The target was the small subunit of assimilatory nitrite reductase [NAD(P)H] from Planctomycetota.

Target sequence: MSEFETVGKVSDFEENVGQAHPVNGRMVAVFMRNGEFSAIDDLCPHMGASLAEGHVEEDTVTCPWHAWRFCIKDGTWEDNPRVKVDSFEVRVVGEDVQVRVND

Starting antibody Fv, numbered sequentially along each chain: VH: QVQLQESGPGLVKPSETLSLTCTVSGYSISRSGIWGWIRQPPGKGLEWIGSITYNGVAFYNPSLKTRVTISVDTSKNQFSLKLSSVTAADTAVYYCARWSRELTKKRGGRGPLRVIWGQGTMVTVSS VL: QSALTQPPSASGSPGQSVTISCTGTSSDVGYMDYVSWYQQHPGKAPKLMIYEASKRPSGVPDRFSGSKSGNTASLTVSGLQAEDEADYYCSSPDSDGSLVFGGGTKLTVL

The two are predicted to dock like this:
């Protein structure tokens, strides 16, 4: 099981604004809503658009290349949950936001 | 580092199924990336056939969708193309490719897009 | 699926600049700024030269530049060199999730 990596301080994140971070060899989109953090793969299935760039509304992010919306908590596509991106474990330790991406 | 190599028969008879394999070295298909097939008829332009995600979701060119299947064999680190009911119009060089983002060390930064292509393999559809 | 429209050929002398156009529709080129440009030498696989309308991947010289206005994207090659003689293709995602290529432009360096 891989280790948690720090991606930033709690204060570095804004409500509904995604940030992309490299963690254990993958790009991870990290979101904060209502004081809670979520992490999904940044790579949109549609030819690699960045999900961290997408518009966040409620618990979904819209891929910036098209209107597909993914749940920021579990990575599932809103219209068909069999289509998804990976989601990752995120925690806050002190002021540190940490993400774990397993091998 | 990451390398892609197409393989398969160079000659396929009309009405049969064209079957190609892309072998990936230096990176696990199931870890990250969008894995795709693109073809180019002799003397003509590029045509996207379809792609499959690192976690197994496939997307296809609507004009080919009824005849095409893309799949992954994680144990061999390969992904494949099957195109059924071929005609002479399917004669082309077939490329496999990968779309990914380069990792960045900058906090909150996005990595550049990277597209890696195989060398291409010619498939002729002829009697 | 309609191909994006490119001129079939373009030419310039060494040291000059050439611009190649790529025209689509509001559902592809005009939808978002996600046009890519590929260079292809004879017998070789294409190489990504521009992504997201104007960005260069690692290792692509800055004499290659891209822009987009409305439904038309442009690739400009400045300071032309003999090795720039190749076929050039644009591509764009479509709003339906597919990927569309242009018909290609043969660039000749005179």
């Amino acid at each position: 099981m891989s280790e948690f990596e720090t991606v930033g301080k709690v204060s570095d994140f804004e409500e509904n604004v995604g940030q992309a971070h490299p963690v254990n060899g993958r790009m991870v989109a990290v979101f904060m809503r209502n004081g809670e953090f979520s992490a999904i793969d940044d790579l949109c299935p549609h030819m690699g658009a960045s999900l961290a760039e997408g518009h966040v509304e409620e618990d979904t992010v819209t891929c910036p290349w098209h209107a597909w919306r993914f749940c920021i908590k579990d990575g599932t596509w809103e219209d068909n949950p069999r289509v998804k991106v990976d989601s990752f474990e995120v925690r806050v330790v002190g002021e540190d936001v940490q993400v774990r991406v397993n091998d | 580092q990451v390398q892609l190599q197409e393989s398969g028969p160079g000659l396929v008879k009309p009405s049969e199924t064209l079957s190609l394999t892309c072998t990936v070295s230096g990176y696990s298909i199931s870890r990250s990336g969008i894995w795709g097939w693109i073809r180019q008829p002799p003397g003509k332009g590029l045509e996207w056939i379809g792609s499959i995600t690192y976690n197994g979701v496939a997307f296809y060119n609507p004009s080919l969708k009824t005849r095409v299947t893309i799949s992954v064999d994680t144990s061999k680190n390969q992904f494949s193309l099957k195109l059924s009911s071929v005609t002479a119009a399917d004669t082309a060089v077939y490329y496999c490719a990968r779309w990914s983002r380069e990792l960045t060390k900058k906090r909150g930064g996005r990595g550049p897009l990277r597209v890696i292509w195989g060398q291409g393999t010619m498939v002729t559809v002829s009697s | 699926q309609s191909a994006l429209t490119q001129p079939p050929s373009a030419s310039g002398s060494p040291g000059q600049s050439v611009t190649i156009s790529c025209t689509g529709t509001s559902s592809d080129v005009g939808y978002m700024d996600y046009v890519s440009w590929y260079q292809q030498h004879p017998g070789k696989a294409p190489k990504l030269m521009i992504y997201e309308a104007s960005k260069r991947p690692s290792g692509v010289p800055d004499r290659f530049s891209g822009s987009k206005s409305g439904n038309t994207a442009s690739l400009t090659v400045s300071g032309l060199q003999a090795e720039d003689e190749a076929d050039y293709y644009c591509s764009s995602p479509d709003s339906d999730g597919s990927l569309v290529f242009g018909g290609g432009t043969k660039l000749t360096v005179l």

All structures and effects on binding described here were computed, not measured.

The first mutant changed heavy-chain Arg107 to Gly and light-chain Met32 to Leu. The arginine had only grazed target Asp12 and His21, and the methionine target Pro64 and Trp65. The pair was predicted to be neutral, so the starting design remained the reference, the best design so far. Leu32 settled against Trp65 and Gly107 made no lasting contact, while heavy-chain Tyr54 lost its hydrogen bond to target Asp41. Small gains and losses may have cancelled.

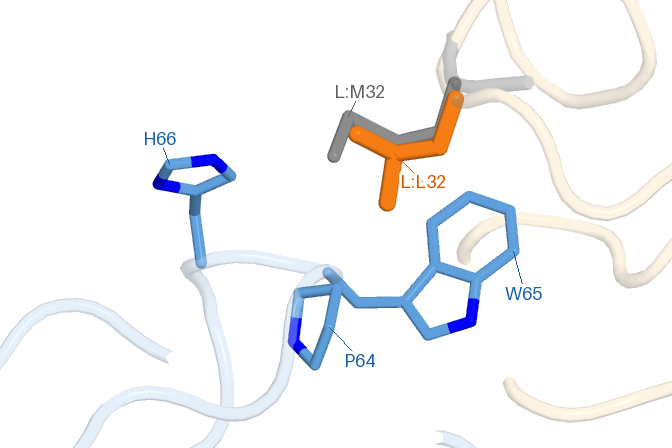
Light-chain Met32 to Leu near target Pro64, Trp65 and His66, with the old side chain gray, the new one orange and the target blue. These views use one predicted model apiece and draw its polar contacts as dashes; the discussion ignores those that don't recur across predictions.

Heavy-chain Ile34 to Phe was combined with heavy-chain Tyr54 to Phe. In CDR-H1, Ile34 had lain against target Leu43, Pro45 and Met47; in CDR-H2, Tyr54 had hydrogen-bonded to target Asp41 and the backbone of Asp86. This was a far poorer predicted binder, and it could not be placed reliably on the target. A ring may have crowded the hydrophobic patch, or the missing hydroxyl may have left the acidic site without a partner.

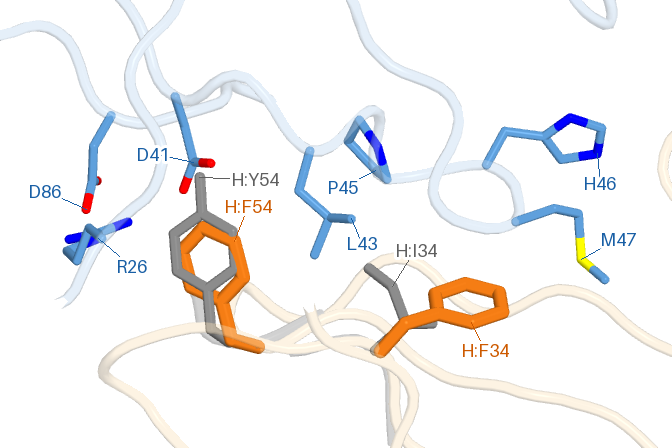
Heavy-chain Ile34 to Phe and Tyr54 to Phe, with target Asp41, Leu43, Pro45, Met47 and Asp86.

Heavy-chain Tyr54 to Phe, again at the Asp41 and Asp86 site, was next paired with light-chain Ser95 to Phe, where the serine had brushed target His66. The mutations were expected to hurt greatly, and the binding mode was again uncertain. Suspicion fell on the shared Phe54, which cannot hydrogen-bond through its side chain, although it was never tested alone.

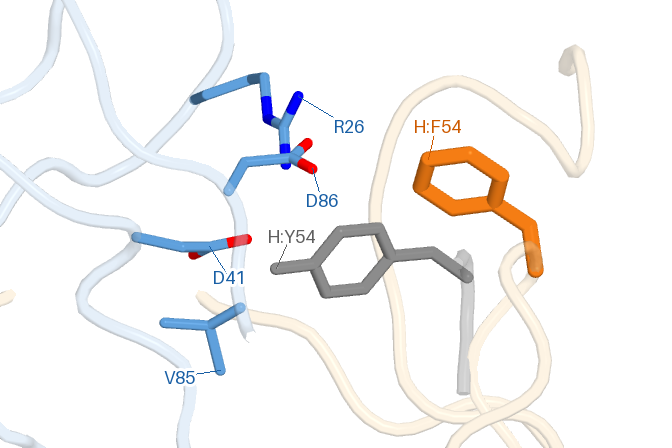
Heavy-chain Tyr54 to Phe beside target Asp41 and Asp86.

Another mutant carried heavy-chain Phe59 to Tyr and light-chain Tyr34 to Leu. Phe59 had rested on target Pro45, His46 and Trp68, and Tyr34 on target Pro64 and Trp65. The combination was predicted to be strongly deleterious. Tyr59 no longer met His46, and Leu34 no longer reached Pro64. Either the added hydroxyl or the loss of a broad aromatic face could have spoiled the fit to these ring-rich loops.

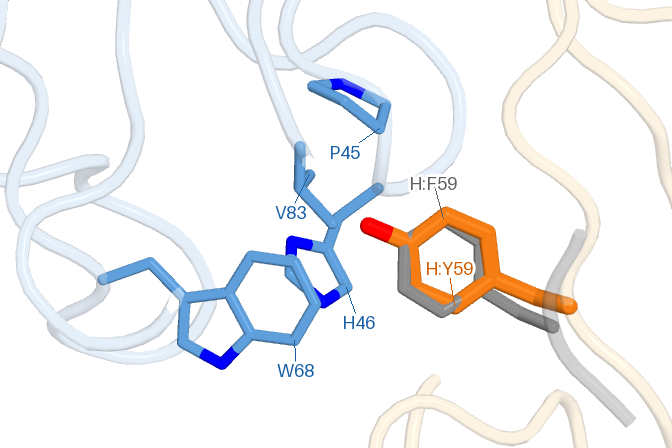
Heavy-chain Phe59 to Tyr among target Pro45, His46 and Trp68.

Heavy-chain Gly33, in slight contact with target Leu43, was mutated alone to Val. The result was a much poorer predicted binder, with no dependable model of the complex. There was probably no room for a branched side chain, or the loop needed a backbone conformation that glycine adopts more easily.

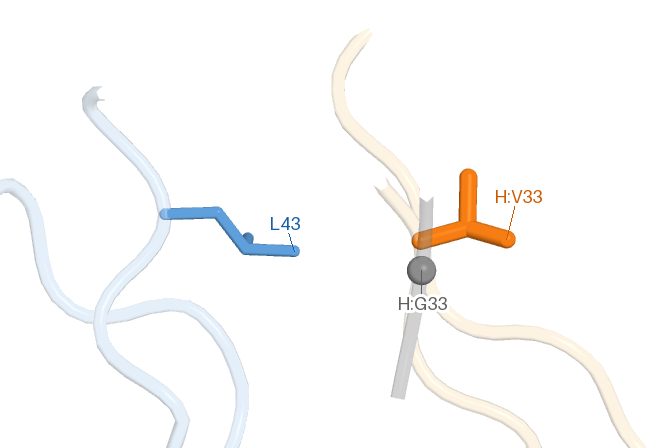
Heavy-chain Gly33 to Val next to target Leu43.

In CDR-H3, heavy-chain Leu103 to Trp was tested with heavy-chain Arg110 to Lys. The leucine had fitted against target Pro22, Gly25, Arg26 and Met27, and the arginine had formed a salt bridge with target Glu53. Together the mutations were expected to hurt. Lys110 kept the salt bridge and added contact with target Ser50, whereas Trp103 lost Arg26, suggesting that the indole was too bulky.

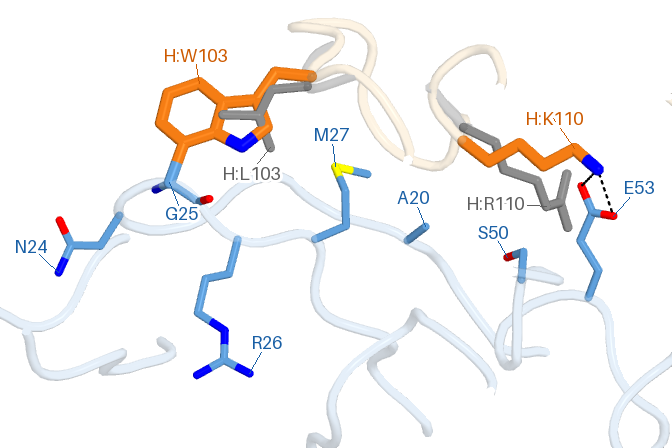
Heavy-chain Leu103 to Trp and Arg110 to Lys, with target Gly25, Arg26, Met27, Ser50 and Glu53.

Heavy-chain Arg31 to Glu was made alongside heavy-chain Val57 to Thr. Arg31 had hydrogen-bonded to the backbone of target Asn24 and Asn102 and leaned on Arg26, while Val57 had touched target Val83. The prediction was deleterious. Thr57 still met Val83, but Glu31 retained only the hydrogen bond from its own backbone to Arg26. A carboxylate cannot donate hydrogen bonds to backbone carbonyls as arginine does, which may explain the decline.

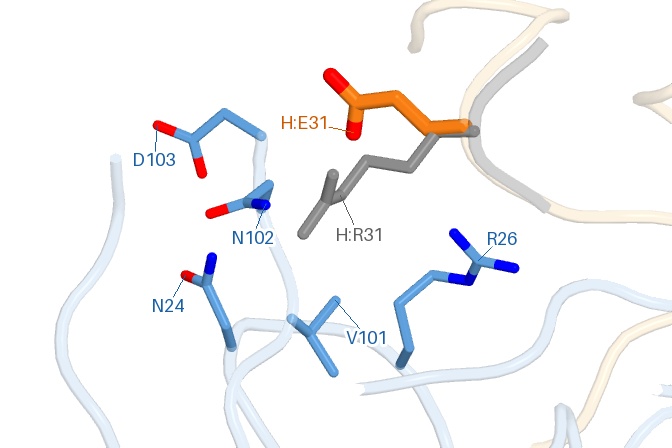
Heavy-chain Arg31 to Glu near target Asn24, Arg26 and Asn102.

Heavy-chain Tyr54, the partner of target Asp41 and Asp86, was then changed to His, and heavy-chain Arg110, the partner of target Glu53, to Lys. This was a better predicted binder and became the reference. His54 hydrogen-bonded to Asp86, as did neighbouring heavy-chain Asn55, which gave up its bond to the backbone of target Lys84. Lys110 preserved the salt bridge. A compact polar ring plausibly suited the aspartate, though the two mutations could not be credited separately.

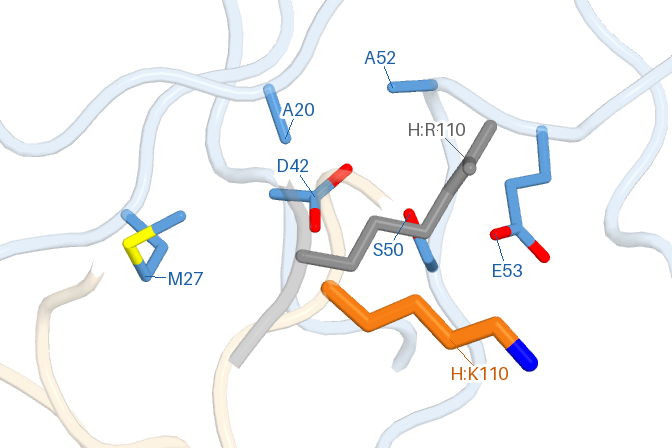
Heavy-chain Arg110 to Lys with target Ser50 and Glu53.

On this background heavy-chain Val57, which contacted target Pro45 and Val83, was lengthened to Ile. The mutation was predicted to be neutral and was not retained. Ile57 additionally reached target Trp68 and Lys84, so the site apparently had room for the extra carbon but gained little from it.

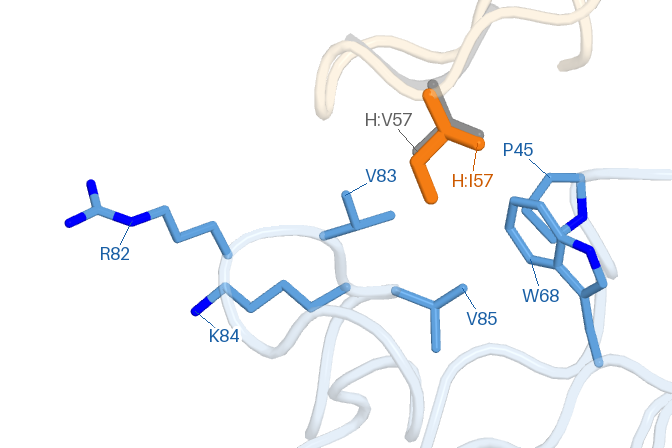
Heavy-chain Val57 to Ile among target Pro45, Trp68, Val83 and Lys84.

The next mutant changed heavy-chain Leu103 to Phe and heavy-chain Lys110 back to Arg. These positions had engaged target Pro22 and Gly25 to Met27, and target Glu53, respectively. It was a poorer predicted binder than the reference. Phe103 kept the same neighbours, and Arg110 kept the salt bridge while adding target Ser50, so the contacts did not explain the loss.

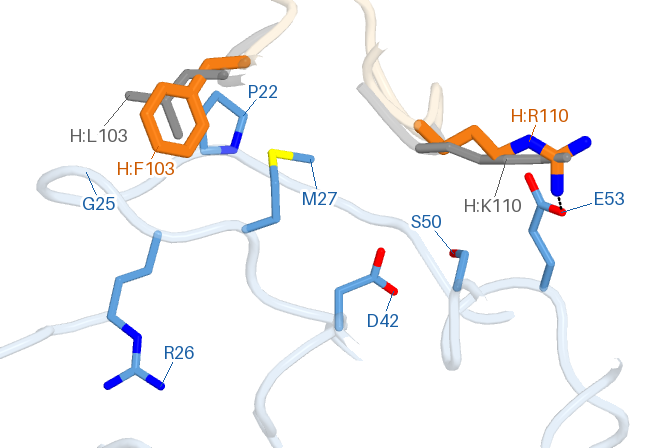
Heavy-chain Leu103 to Phe and Lys110 to Arg, with target Pro22, Arg26, Met27 and Glu53.

Heavy-chain Arg31 to Glu was revisited with heavy-chain His54 to Thr, replacing the residues bonded to the backbone of target Asn24 and Asn102 and to target Asp86. The pair was predicted to be severely deleterious, and no trustworthy arrangement of the complex emerged. Since an earlier Glu31 mutant had still docked, threonine may have been too short to reach Asp86, weakening a second anchor.

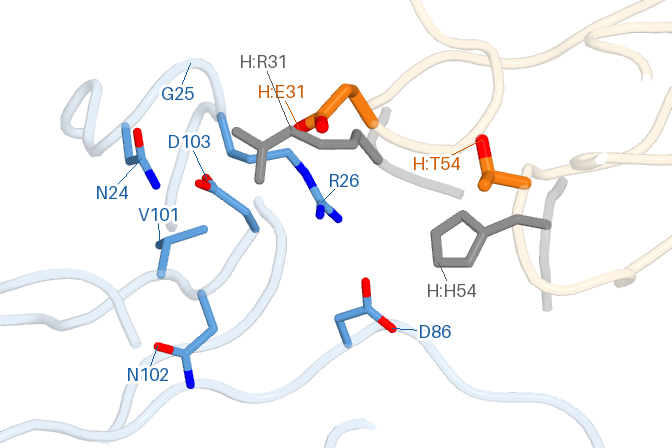
Heavy-chain Arg31 to Glu and His54 to Thr, with target Asn24, Arg26, Asp86 and Asn102.

Heavy-chain Asn55 to Ile was coupled with light-chain Ser95 to Arg. Asn55 had touched target Lys84 and hydrogen-bonded to Asp86, and the backbone of Ser95 had bonded to target His66. These mutations were expected to hurt. Ile55 stayed against Lys84 but could not bond to Asp86, and Arg95 only skimmed His66. Either missing hydrogen bond could have been responsible.

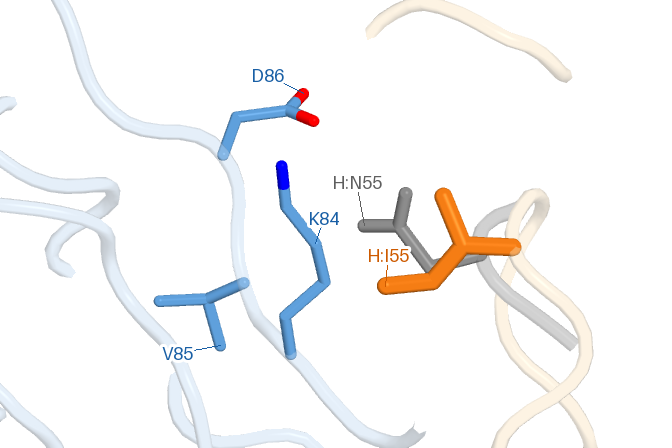
Heavy-chain Asn55 to Ile beside target Lys84 and Asp86.

Heavy-chain Leu103 to Phe, at the site around target Pro22 and Met27, was also tried with light-chain Gly97 to Asp, where the glycine had lain at the edge of target His46. A poorer predicted binder resulted, although Phe103 preserved the leucine's contacts and Asp97 gained a hydrogen bond to His46. Every mutant with an aromatic residue at 103 had now fallen behind, hinting at a poor fit, but each had carried a second mutation.

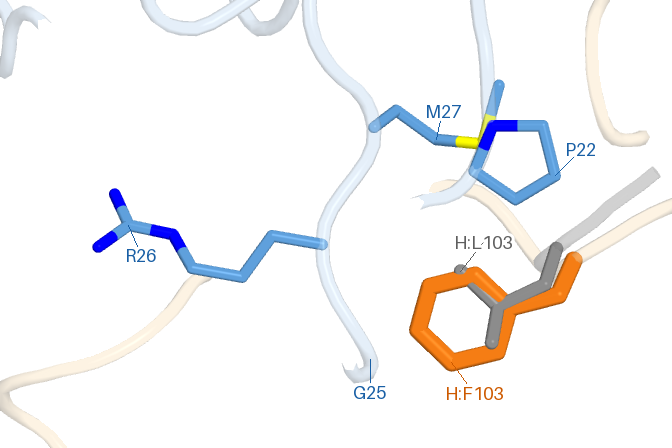
Heavy-chain Leu103 to Phe against target Pro22, Gly25, Arg26 and Met27.

Heavy-chain Arg31, with its bonds to target Asn24 and Asn102, was changed to Leu, as was light-chain Met32, which rested on target Trp65. The predicted effect was deleterious. Leu32 maintained its contact, while Leu31 touched target Asp103 but lost the bonds to both asparagines. Because Leu32 had appeared in a neutral mutant, removal of the arginine was the likelier cause.

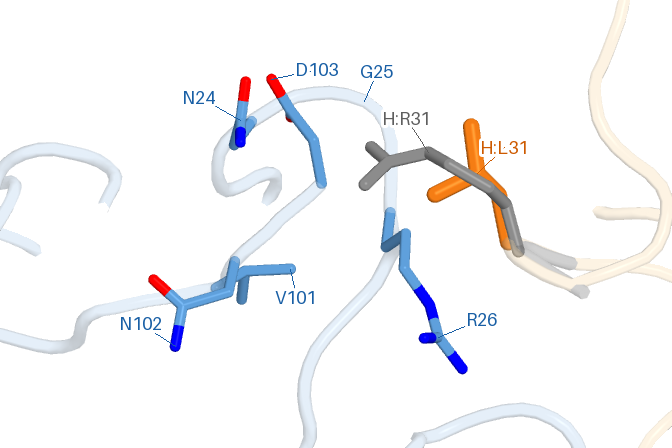
Heavy-chain Arg31 to Leu near target Asn24, Arg26, Asn102 and Asp103.

Heavy-chain Gly33 to Leu was joined by heavy-chain Ile34 to Val. The glycine had sat just within reach of target Leu43, and the isoleucine had covered Leu43, Pro45 and Met47. This mutant was expected to bind far less well, and its position on the target was unresolved. The outcome echoed Val33 and supported a need for glycine, although the shorter Val34 may have contributed.

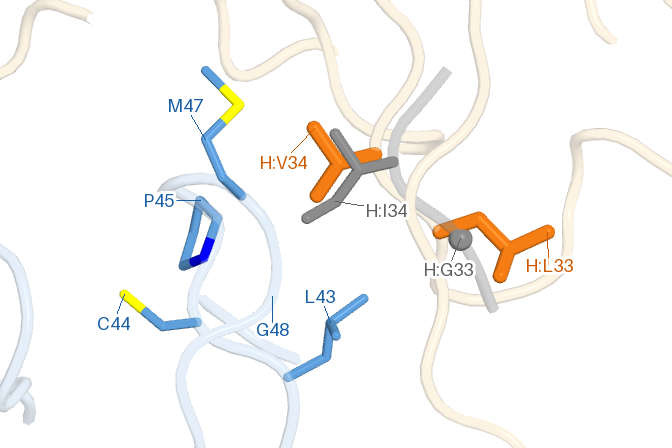
Heavy-chain Gly33 to Leu and Ile34 to Val, with target Leu43, Pro45 and Met47.

Heavy-chain Gly111 to Ser and light-chain Asp33 to Asn altered residues that had no persistent contact with the target. The pair was predicted to be beneficial, and both were carried into a new reference. Ser111 lightly touched target Met27, while Asn33 remained out of contact. Elsewhere, heavy-chain Tyr27 bonded to the backbone of target Gly25 and light-chain Tyr34 met target Pro64. The benefit was probably indirect, perhaps through a steadier CDR-H3 or less negative charge near an acidic target.

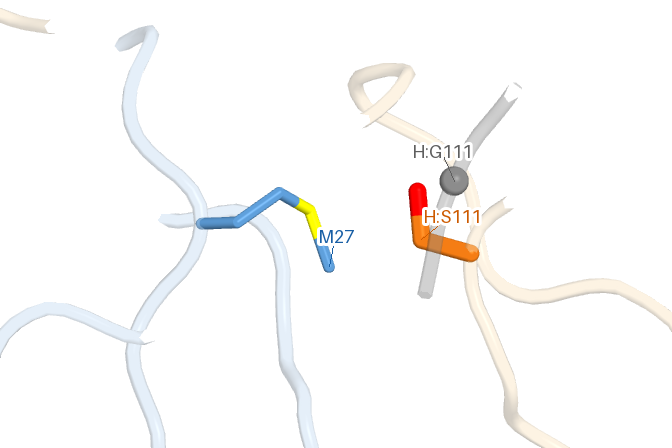
Heavy-chain Gly111 to Ser near target Met27.

Heavy-chain Pro112, which likewise had no regular partner on the target, was mutated alone to Glu. This was expected to help, and the mutant became the reference. Glu112 made no stable contact itself, but the interactions of its loop shifted. Heavy-chain Gly109 formed a backbone-to-backbone hydrogen bond with target Ala20, Ser111 bonded to target Asp42, and Arg101 met target Met27, while Leu103 kept only target Pro22. Removing the rigid proline may have let CDR-H3 settle more favorably.

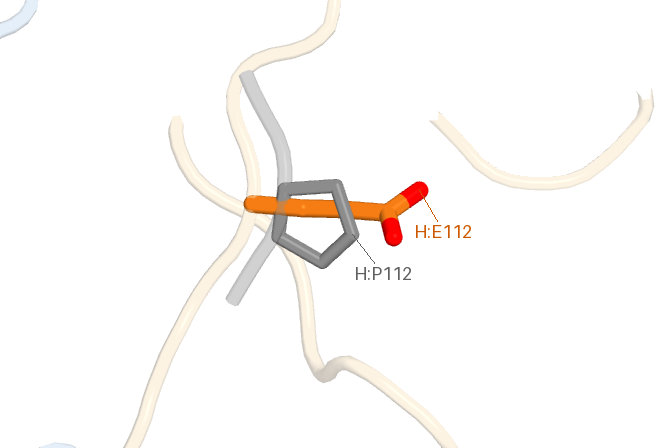
Heavy-chain Pro112 to Glu, with no target residue close enough to be drawn.

That mutant was the best overall, a far better predicted binder than the starting design, with a confidently modelled interface. It carried heavy-chain His54, Lys110, Ser111 and Glu112 and light-chain Asn33.

Final sequence: VH: QVQLQESGPGLVKPSETLSLTCTVSGYSISRSGIWGWIRQPPGKGLEWIGSITHNGVAFYNPSLKTRVTISVDTSKNQFSLKLSSVTAADTAVYYCARWSRELTKKRGGKSELRVIWGQGTMVTVSS VL: QSALTQPPSASGSPGQSVTISCTGTSSDVGYMNYVSWYQQHPGKAPKLMIYEASKRPSGVPDRFSGSKSGNTASLTVSGLQAEDEADYYCSSPDSDGSLVFGGGTKLTVL

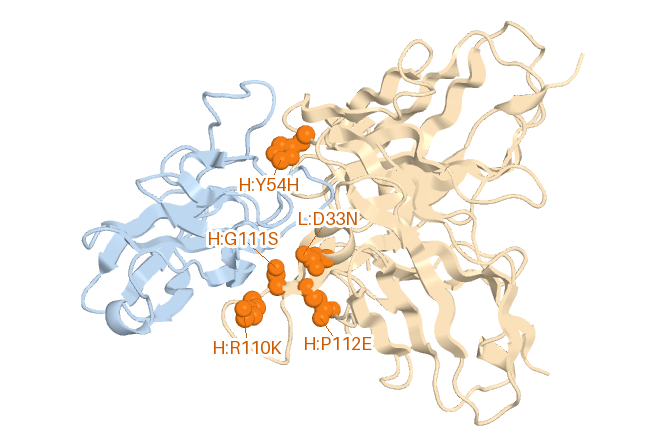
The final complex, with the target pale blue, the binder pale orange and the side chains that differ from the start as orange spheres.

The predictions favored a hydrophobic centre flanked by hydrogen-bond donors. Target Leu43, Pro45 and Met47 were covered by heavy-chain Ile34, joined at Met47 by heavy-chain Trp99 and light-chain Pro93 and Leu99. Aromatic residues suited the adjoining loop, with light-chain Tyr34 on target Pro64, Trp65 and His66, and heavy-chain Phe59 on target Trp68. At the edges, the preferred designs had heavy-chain Arg31 for the backbone of target Asn24 and Asn102, and polar heavy-chain His54 and Asn55 for target Asp86. Target Glu53 paired with a positive charge, finally supplied by light-chain Lys55 rather than heavy-chain Lys110. In CDR-H3, the predictions favored Ser111 near target Asp42 and Glu over Pro at 112.

The clearest thing to avoid was a bulky side chain at heavy-chain position 33. On the evidence of paired mutations, the predictions also disfavored replacing heavy-chain Arg31, placing Phe or Thr at heavy-chain 54, and putting an aromatic ring at heavy-chain 103. Extra contacts alone did not ensure a predicted gain, whereas mutations just outside the interface could bring one.